# Designing a minibinder against the toxin RelE

The binder covers a mostly helical face of the bacterial addiction module toxin RelE, where aromatic and aliphatic side chains lie among charged and polar ones. It has 94 residues and meets this surface with its second and third helices.

Target sequence: MSRIVTFYKTIDGRCPIQYFLDSLPSKVTQKVTWILSLLEDLDVVPSSYFKKLVGTEEIWECRIQFGSNAYRIFCFFVDNSVIVLTHGFIKKSQKIPKYEIEKAEAYRRDFLERRKRHE

Starting binder: SEESAAERLIILIIELMAFLRDQASDGKSSSRSRRRAIREIIRIIISLLRGIRDPAAREAIIEAVDEFFDGFDSESDDDDDDDDDDDDDDDDEQ

Modelled complex:
């Protein structure tokens, strides 16, 4: 019913999503918190806020609009109840840069491979 | 209906939240206390949203919260002077 939202960390302990969040104005961070809480507590979140990224393996995007800025947080599911946030960025054009997608996919692979080894 | 009453209650709560946002526009009242109150109210809204099954009603409420944030951004009341007063370095680090 509810989900767990967690943060991806690199092998050296850095947390890209945390660095992104720390760079945001406090009013934006409050809206991000609201939207992440929706992901945790609602079984169905409107696609205007959360949708699968077309053309990717299993990357989803969390969409935050604030003022004139469109913020994106990429994430993936581990199973049906755990969402791992990889990183965030400000969308500066109508197309998402390929390197952001590639970054999210690389973080997902790293996460999944390390969990296998960490058993 | 029950669901319609819940929707109206949530809209009223959002209006209360907007009132709290605007209450400090005149000065240096505790922005930390106001921010905490808004965060608590948002938690309540989400809890109530879990009981609303109609997708259109859910979306209307979410849009109303979105409009609250837009008004928050477009007003000149400053929540930004709450720099890092909250990092409370105490015993939080795990």
């Amino acid at each position: 019913m509810s989900r767990i939202v967690t943060f991806y960390k690199t092998i050296d302990g850095r947390c890209p999503i945390q660095y992104f969040l720390d760079s945001l104005p406090s009013k934006v961070t409050q809206k991000v918190t609201w939207i992440l809480s929706l992901l945790e507590d609602l079984d169905v979140v409107p696609s205007s806020y959360f949708k699968k990224l077309v053309g990717t393996e299993e990357i989803w995007e969390c969409r935050i609009q604030f003022g004139s800025n469109a913020y994106r947080i990429f994430c993936f599911f581990v199973d049906n109840s755990v969402i791992v946030l990889t990183h965030g960025f400000i969308k500066k054009s109508q197309k998402i840069p390929k390197y952001e997608i590639e970054k999210a996919e690389a973080y997902r692979r790293d996460f999944l491979e390390r969990r296998k080894r960490h058993e | 209906s029950e669901e319609s009453a819940a929707e109206r209650l949530i809209i009223l709560i959002i209006e209360l939240m907007a009132f709290l946002r605007d209450q400090a526009s005149d000065g240096k009242s505790s922005s930390r206390s106001r921010r905490r109150a808004i965060r608590e109210i948002i938690r309540i809204i989400i809890s109530l949203l879990r009981g609303i099954r109609d997708p259109a009603a859910r979306e209307a409420i979410i849009e109303a919260v979105d409009e609250f944030f837009d008004g928050f951004d477009s007003e000149s009341d400053d929540d930004d002077d709450d720099d890092d007063d909250d990092d409370d370095d105490d015993d939080d680090e795990q």

All structures and outcomes here are computed, and none is measured. Each round mutates the current lead, the best design so far. Mutated residues are always the binder's, and the partners they contact are the target's.

## Round 1

In helix 3, Asp66 bonds with target Lys31 and Tyr49, while Phe69 rests against Gln30, Lys31 and Trp34. How does predicted affinity change with methionine in place of Asp66 and asparagine in place of Phe69?

Result: It falls, and no reliable pose emerges. Losing the salt bridge, the aromatic packing or both may be responsible.

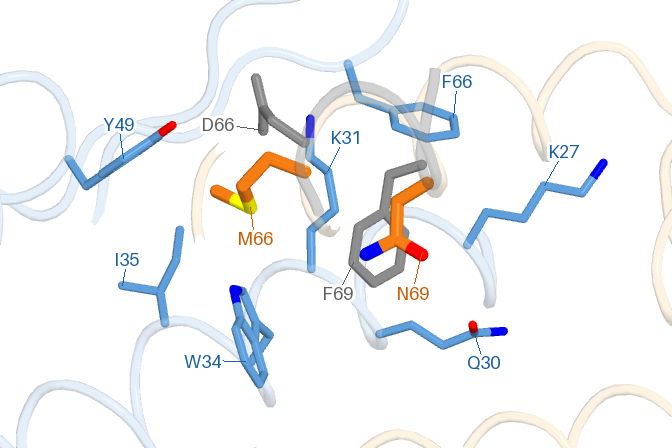
Asp66 to methionine and Phe69 to asparagine near target Lys31 and Trp34, with old side chains gray, new ones orange and target residues blue. In every panel, a dashed line is a polar contact in that particular model; only those that persist from model to model count as bonds in the text.

## Round 2

Arg50 pairs with target Asp41, Ile62 contacts Trp34, Leu38, Pro46 and Tyr49, and Val65 touches Trp34. With lysine in place of Arg50, phenylalanine in place of Ile62 and proline in place of Val65, is binding predicted to drop?

Result: Yes, it is predicted to drop, and placement becomes uncertain. Proline may disrupt helix 3, and phenylalanine may crowd the interface.

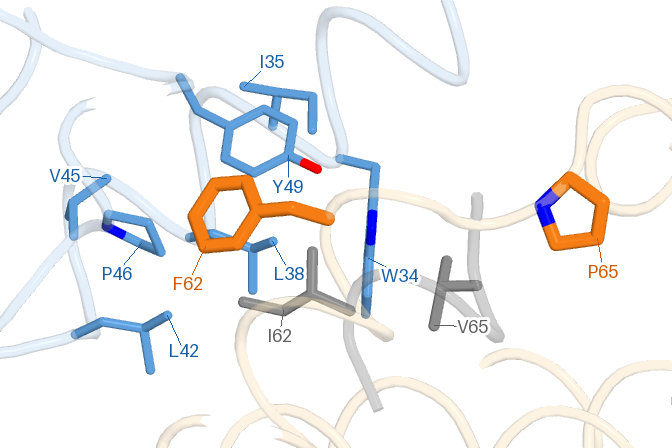
Ile62 to phenylalanine and Val65 to proline, near target Trp34 and Tyr49.

## Round 3

Ile45 in helix 2 leans on target Trp34; loop residue Asp77 has no lasting partner. Do arginine in place of Ile45 and threonine in place of Asp77 favour binding?

Result: They are predicted to disfavour it, leaving no dependable pose. A charged side chain plausibly covers the tryptophan poorly here.

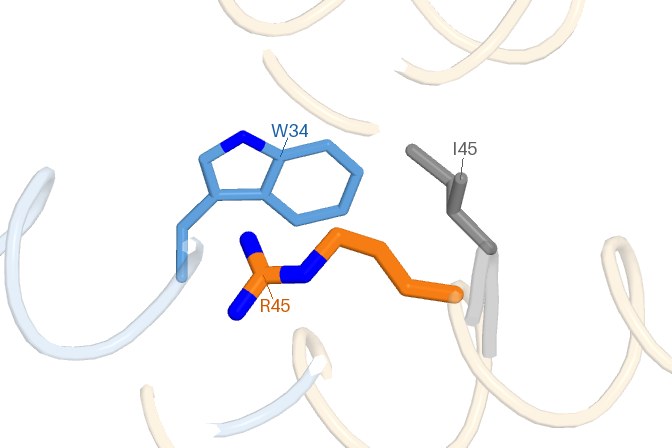
Ile45 to arginine beside target Trp34, overlaid on the earlier pose.

## Round 4

Leu49 touches target Leu42, and Ile62 sits in the neighbouring hydrophobic patch. Are glycine in place of Leu49 and phenylalanine in place of Ile62 worth it?

Result: Probably not; predicted binding falls and the pose is unresolved. Glycine may loosen helix 2, or the ring may not fit.

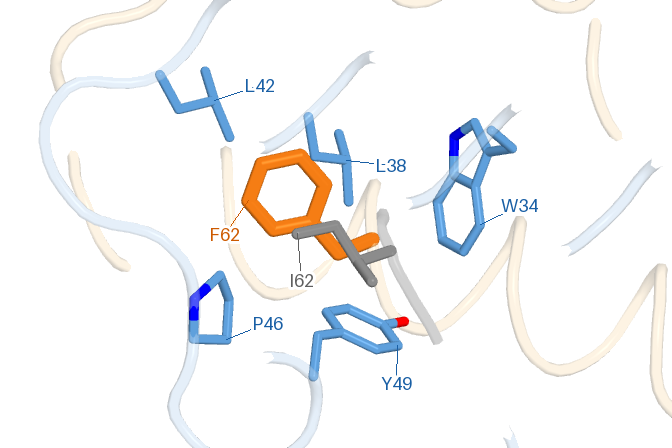
Ile62 to phenylalanine, near target Leu38 and Pro46.

## Round 5

Asp73 in helix 3 only grazes target Gly67. Does leucine in place of Asp73 affect binding?

Result: It seems to: predicted binding improves, making this the current lead. The binder shifts, and Leu73 nestles against target Lys27, Gln30, Lys31 and Phe66, with a backbone hydrogen bond to Lys27. The aromatic ring and the carbon stems of those polar residues probably suit a nonpolar partner.

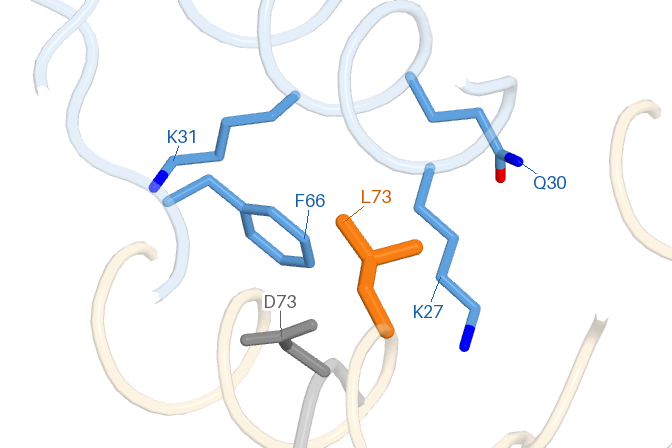
Asp73 to leucine near target Lys27 and Phe66, with the old binder overlaid on the new pose.

## Round 6

In helix 3, Glu63 brushes target Tyr49 and Phe68 makes no stable contact. Are histidine in place of Glu63 and isoleucine in place of Phe68 a help or a hindrance?

Result: A predicted help, and both are kept. His63 lies against Tyr49 and hydrogen-bonds to it, while Ile68 stays off the target. Histidine is the likelier contributor, though neither is tested alone.

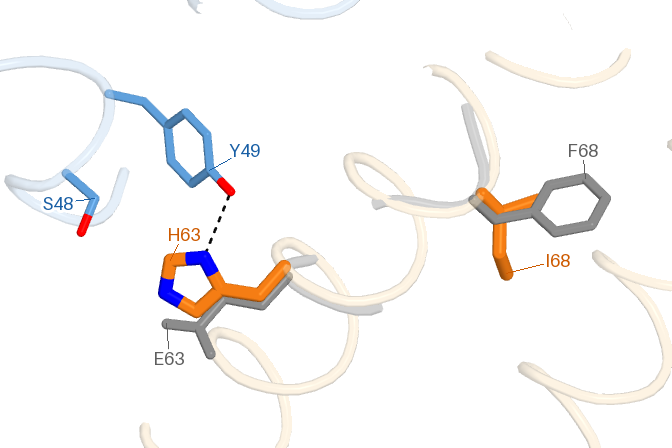
Glu63 to histidine and Phe68 to isoleucine, with target Ser48 and Tyr49.

## Round 7

Ile62 now contacts target Leu42, Pro46 and Tyr49, and Val65 still meets Trp34. What happens to predicted affinity with glutamine in place of Ile62 and leucine in place of Val65?

Result: It falls steeply, with no trustworthy pose. This hydrophobic patch may resist added polarity, added bulk or both.

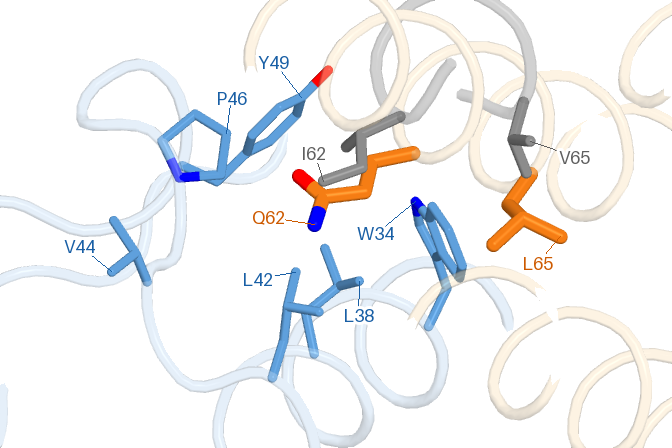
Ile62 to glutamine and Val65 to leucine near target Trp34, overlaid on the earlier pose.

## Round 8

Ile46 touches target Ser37, Leu38 and Asp41; Glu59 touches Pro46. Given valine in place of Ile46 and alanine in place of Glu59, is binding predicted to drop?

Result: No, it is predicted to rise, and both carry forward. Val46 meets Trp34, Ser37 and Asp41, and Ala59 retains Pro46. Smaller side chains may let the helices settle better.

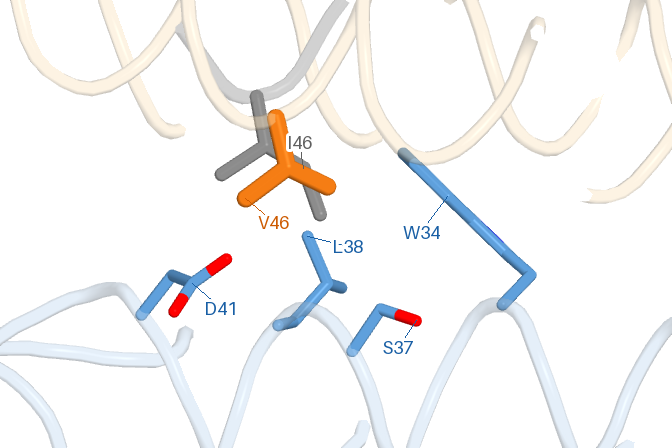
Ile46 to valine, near target Trp34, Ser37 and Asp41.

## Round 9

In helix 2, Ser47 has no regular partner and Arg50 forms a salt bridge with target Asp41. Do glycine in place of Ser47 and lysine in place of Arg50 favour binding or disfavour it?

Result: Neither, the prediction suggests, so the current lead stands. Lys50 touches Asp41 without the bridge, which may be dispensable.

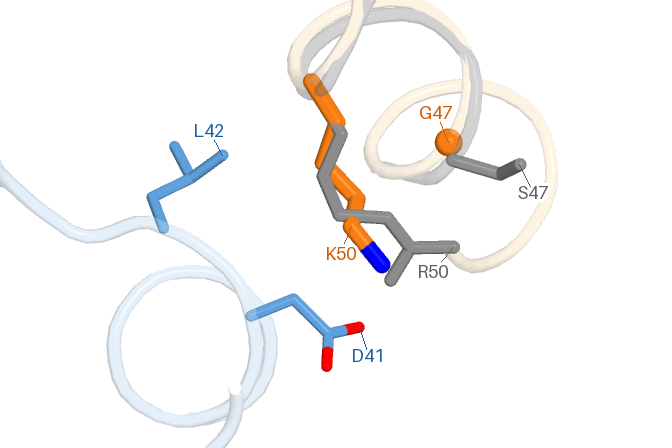
Arg50 to lysine and Ser47 to glycine, with target Asp41 and Leu42.

## Round 10

Arg50 pairs with target Asp41, Ala59 touches Pro46, and Asp66 engages Lys31, Trp34 and Tyr49. Is it worth putting lysine in place of Arg50, glycine in place of Ala59 and phenylalanine in place of Asp66?

Result: Probably not; predicted binding falls sharply, without a settled pose. Lysine seemed tolerable before, so suspicion falls on Asp66's lost polar bonds or glycine's flexibility.

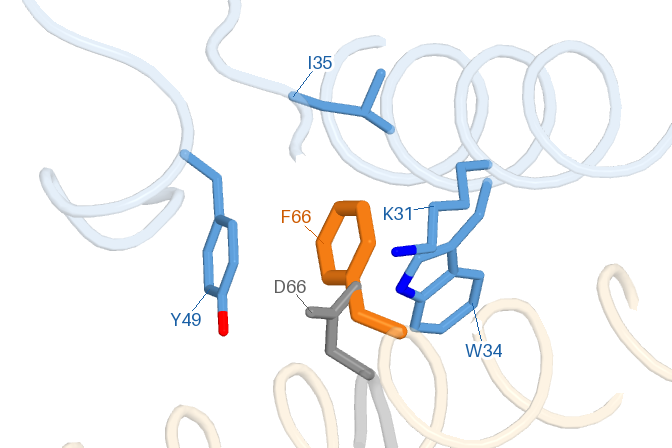
Asp66 to phenylalanine, near target Lys31, Trp34 and Tyr49.

## Round 11

Val65 and Phe69 both press on target Trp34, with Phe69 also reaching Gln30 and Lys31. Do glutamine in place of Val65 and tryptophan in place of Phe69 affect binding?

Result: They seem to: predicted binding weakens greatly, and the binder cannot be placed reliably. Either could spoil the fit around Trp34.

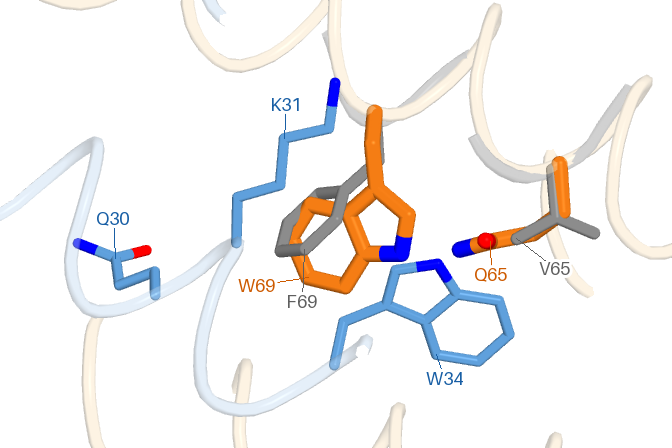
Phe69 to tryptophan and Val65 to glutamine, near target Trp34.

## Round 12

Ile38 skims target Gln30, Arg50 pairs with Asp41, and Arg58 pairs with Asp43 while touching Leu42. What is the verdict on phenylalanine in place of Ile38, lysine in place of Arg50 and glutamine in place of Arg58?

Result: A predicted help, and all are kept. Phe38 rests on Gln30, Gln58 retains Leu42, and binder Arg39 and Ile42 reach target Thr33. Both salt bridges disappear, so added packing may outweigh them.

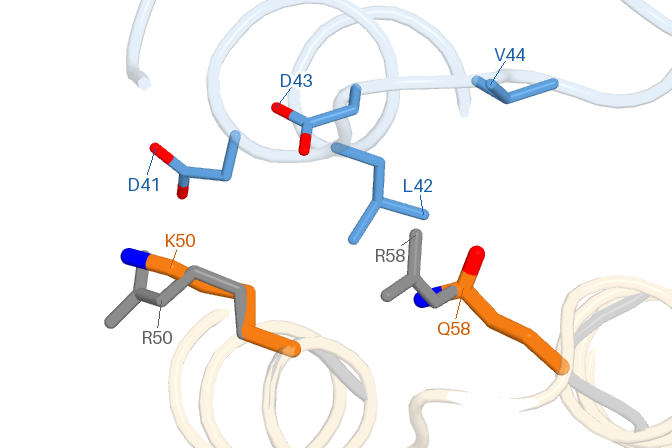
Arg58 to glutamine and Arg50 to lysine, near target Asp41 and Asp43.

## Round 13

Ser31 in helix 2 and loop residues Ser29 and Asp84 lack steady partners. How does predicted affinity respond to leucine in place of Ser29, arginine in place of Ser31 and proline in place of Asp84?

Result: It rises, and all join the current lead. None gains a steady partner, and binder Arg39 loses its packing against target Thr33, so contacts do not explain the improvement.

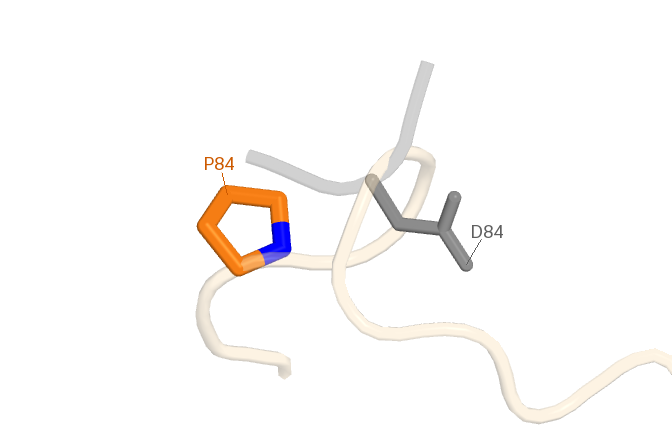
Asp84 to proline, with the old binder overlaid on the new pose and no target residue nearby.

## Round 14

Ile45 contacts target Trp34, Asp70 pairs with Lys31, and Asp79 grazes Lys27. Assuming arginine in place of Ile45, histidine in place of Asp70 and glutamate in place of Asp79, is binding predicted to drop?

Result: Yes, a large drop is predicted, with no clear pose. Lost hydrophobic packing or the lost salt bridge could account for it.

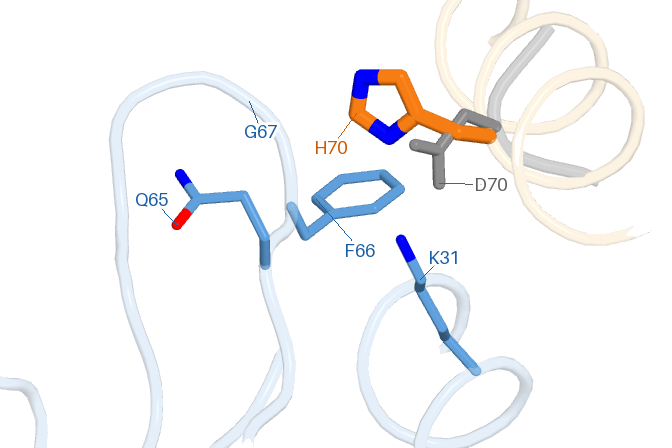
Asp70 to histidine, near target Lys31 and Phe66.

## Round 15

Arg39 brushes target Thr33, Phe69 covers Trp34, and Asp70 pairs with Lys31. Do tyrosine in place of Arg39, aspartate in place of Phe69 and phenylalanine in place of Asp70 favour binding?

Result: They are predicted to disfavour it. In a shifted pose, Tyr39 meets Thr33, Asp69 pairs with Lys27, and Phe70 makes a backbone hydrogen bond to Gln30. These apparently cannot replace the former contacts with Trp34 and Lys31.

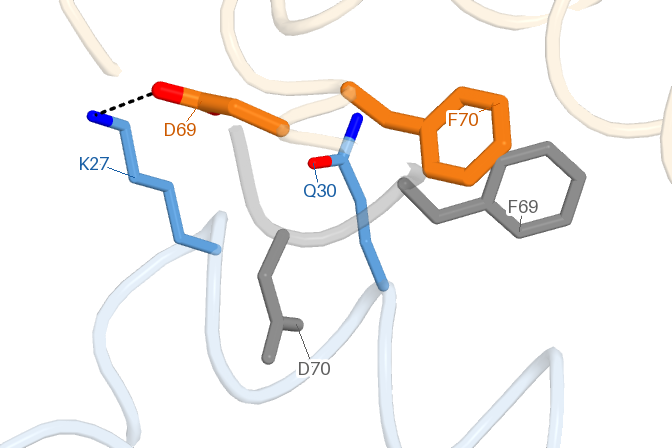
Asp70 to phenylalanine and Phe69 to aspartate near target Lys27 and Gln30, with the old binder overlaid on the new pose.

## Round 16

Phe38 lies against target Gln30, and Asp70 bridges to Lys31. Are leucine in place of Phe38 and glutamate in place of Asp70 worthwhile?

Result: Probably not; predicted binding falls. Both contacts survive and Glu70 adds Phe66 and Gly67, but binder Ile42 loses target Thr33. The contacts offer no clear explanation.

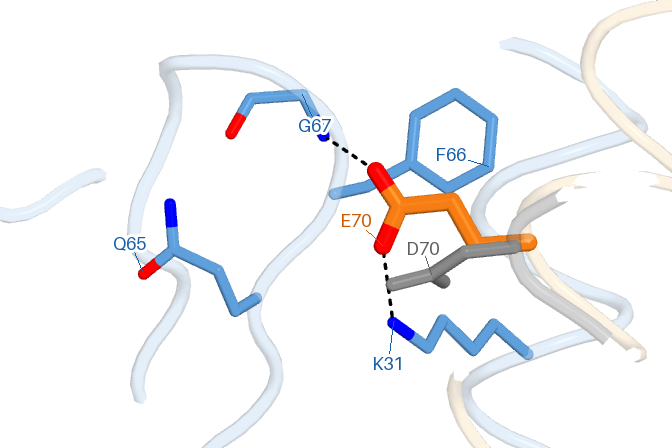
Asp70 to glutamate, near target Lys31, Phe66 and Gly67.

## Round 17

Phe38 meets target Gln30 from helix 2. Does tyrosine in place of Phe38 affect binding?

Result: It doesn't appear to: predicted binding stays level, and the current lead remains. Tyr38 keeps the packing and hydrogen-bonds to Gln30's backbone, perhaps merely replacing a bond to water.

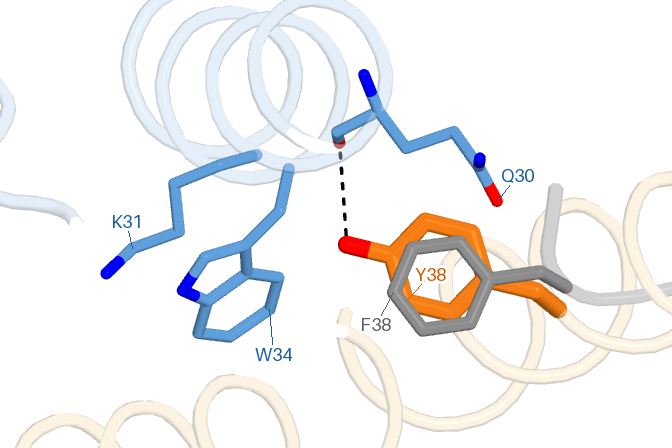
Phe38 to tyrosine, near target Gln30.

## Round 18

Ile45 touches target Trp34, while Leu73 engages Lys27, Gln30, Lys31 and Phe66. Would arginine in place of Ile45 and methionine in place of Leu73 help or hinder?

Result: They are a major predicted hindrance. Arg45 scarcely reaches Trp34, and Met73 keeps only Lys27 and Phe66. Thinner packing at either site may be the cause.

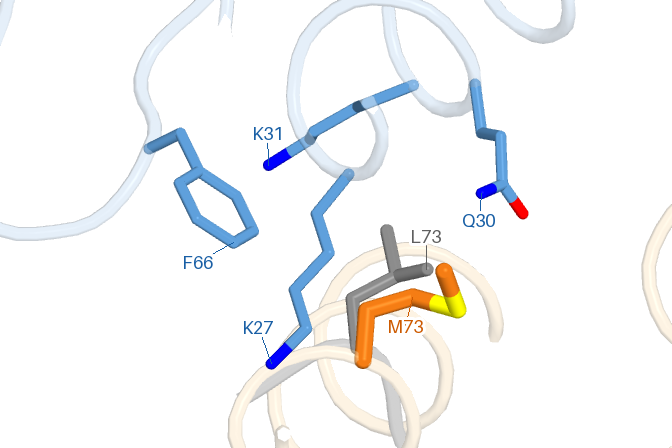
Leu73 to methionine, near target Lys27 and Phe66.

## Round 19

Ile42 sits against target Thr33 and Trp34; Leu49 skims Trp34, Leu38 and Leu42, and Ala59 grazes Pro46. How does predicted affinity change with tyrosine in place of Ile42, phenylalanine in place of Leu49 and arginine in place of Ala59?

Result: It falls sharply, leaving no convincing pose. Each replacement is larger, so crowding is plausible.

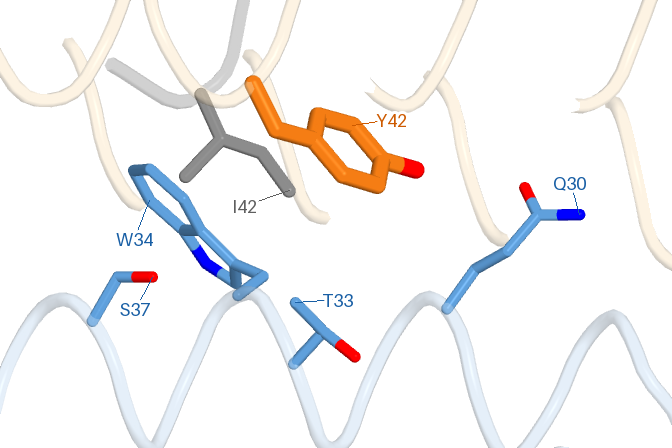
Ile42 to tyrosine, near target Thr33 and Trp34.

## What does RelE want from a binder?

The best design comes from round 13 and also carries the mutations of rounds 5, 6, 8 and 12. It is predicted to bind far better than the start, with a confidently modelled interface.

Final binder: SEESAAERLIILIIELMAFLRDQASDGKLSRRSRRRAFREIIRIIVSLLKGIRDPAAQAAIIHAVDEIFDGFLSESDDDDDDDPDDDDDDDDEQ

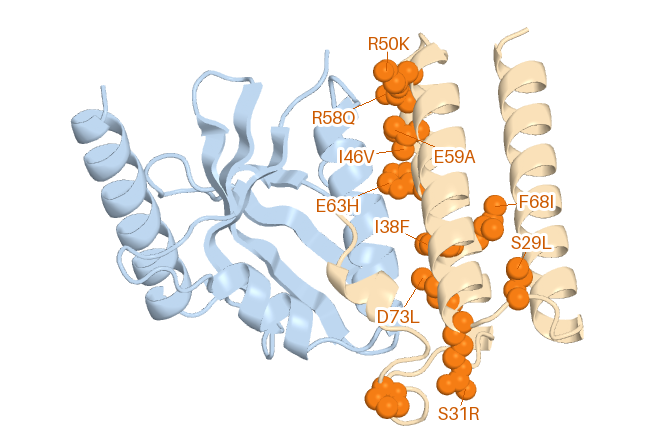
The final complex, with the target pale blue, the binder pale orange and changed side chains as orange spheres.

The predictions favour a close hydrophobic fit around target Trp34, supplied by binder Ile42, Ile45, Val65 and Phe69, with Ile62 against target Leu38, Pro46 and Tyr49. Leucine at binder position 73, reaching target Phe66, is the only gain traced to a single mutation. An aromatic ring at 38 and compact residues at 46 and 59 also appear suitable.

Among polar contacts, the predictions favour binder aspartates at 66 and 70 facing target Lys31, and histidine at 63 facing target Tyr49. Salt bridges to target Asp41 and Asp43 seem optional.

They argue against arginine at binder position 45, bulkier or polar residues at 62 and 65, proline within helix 3, and replacing Asp66 or Phe69. Each of these cautions is an inference from mutations made in combination.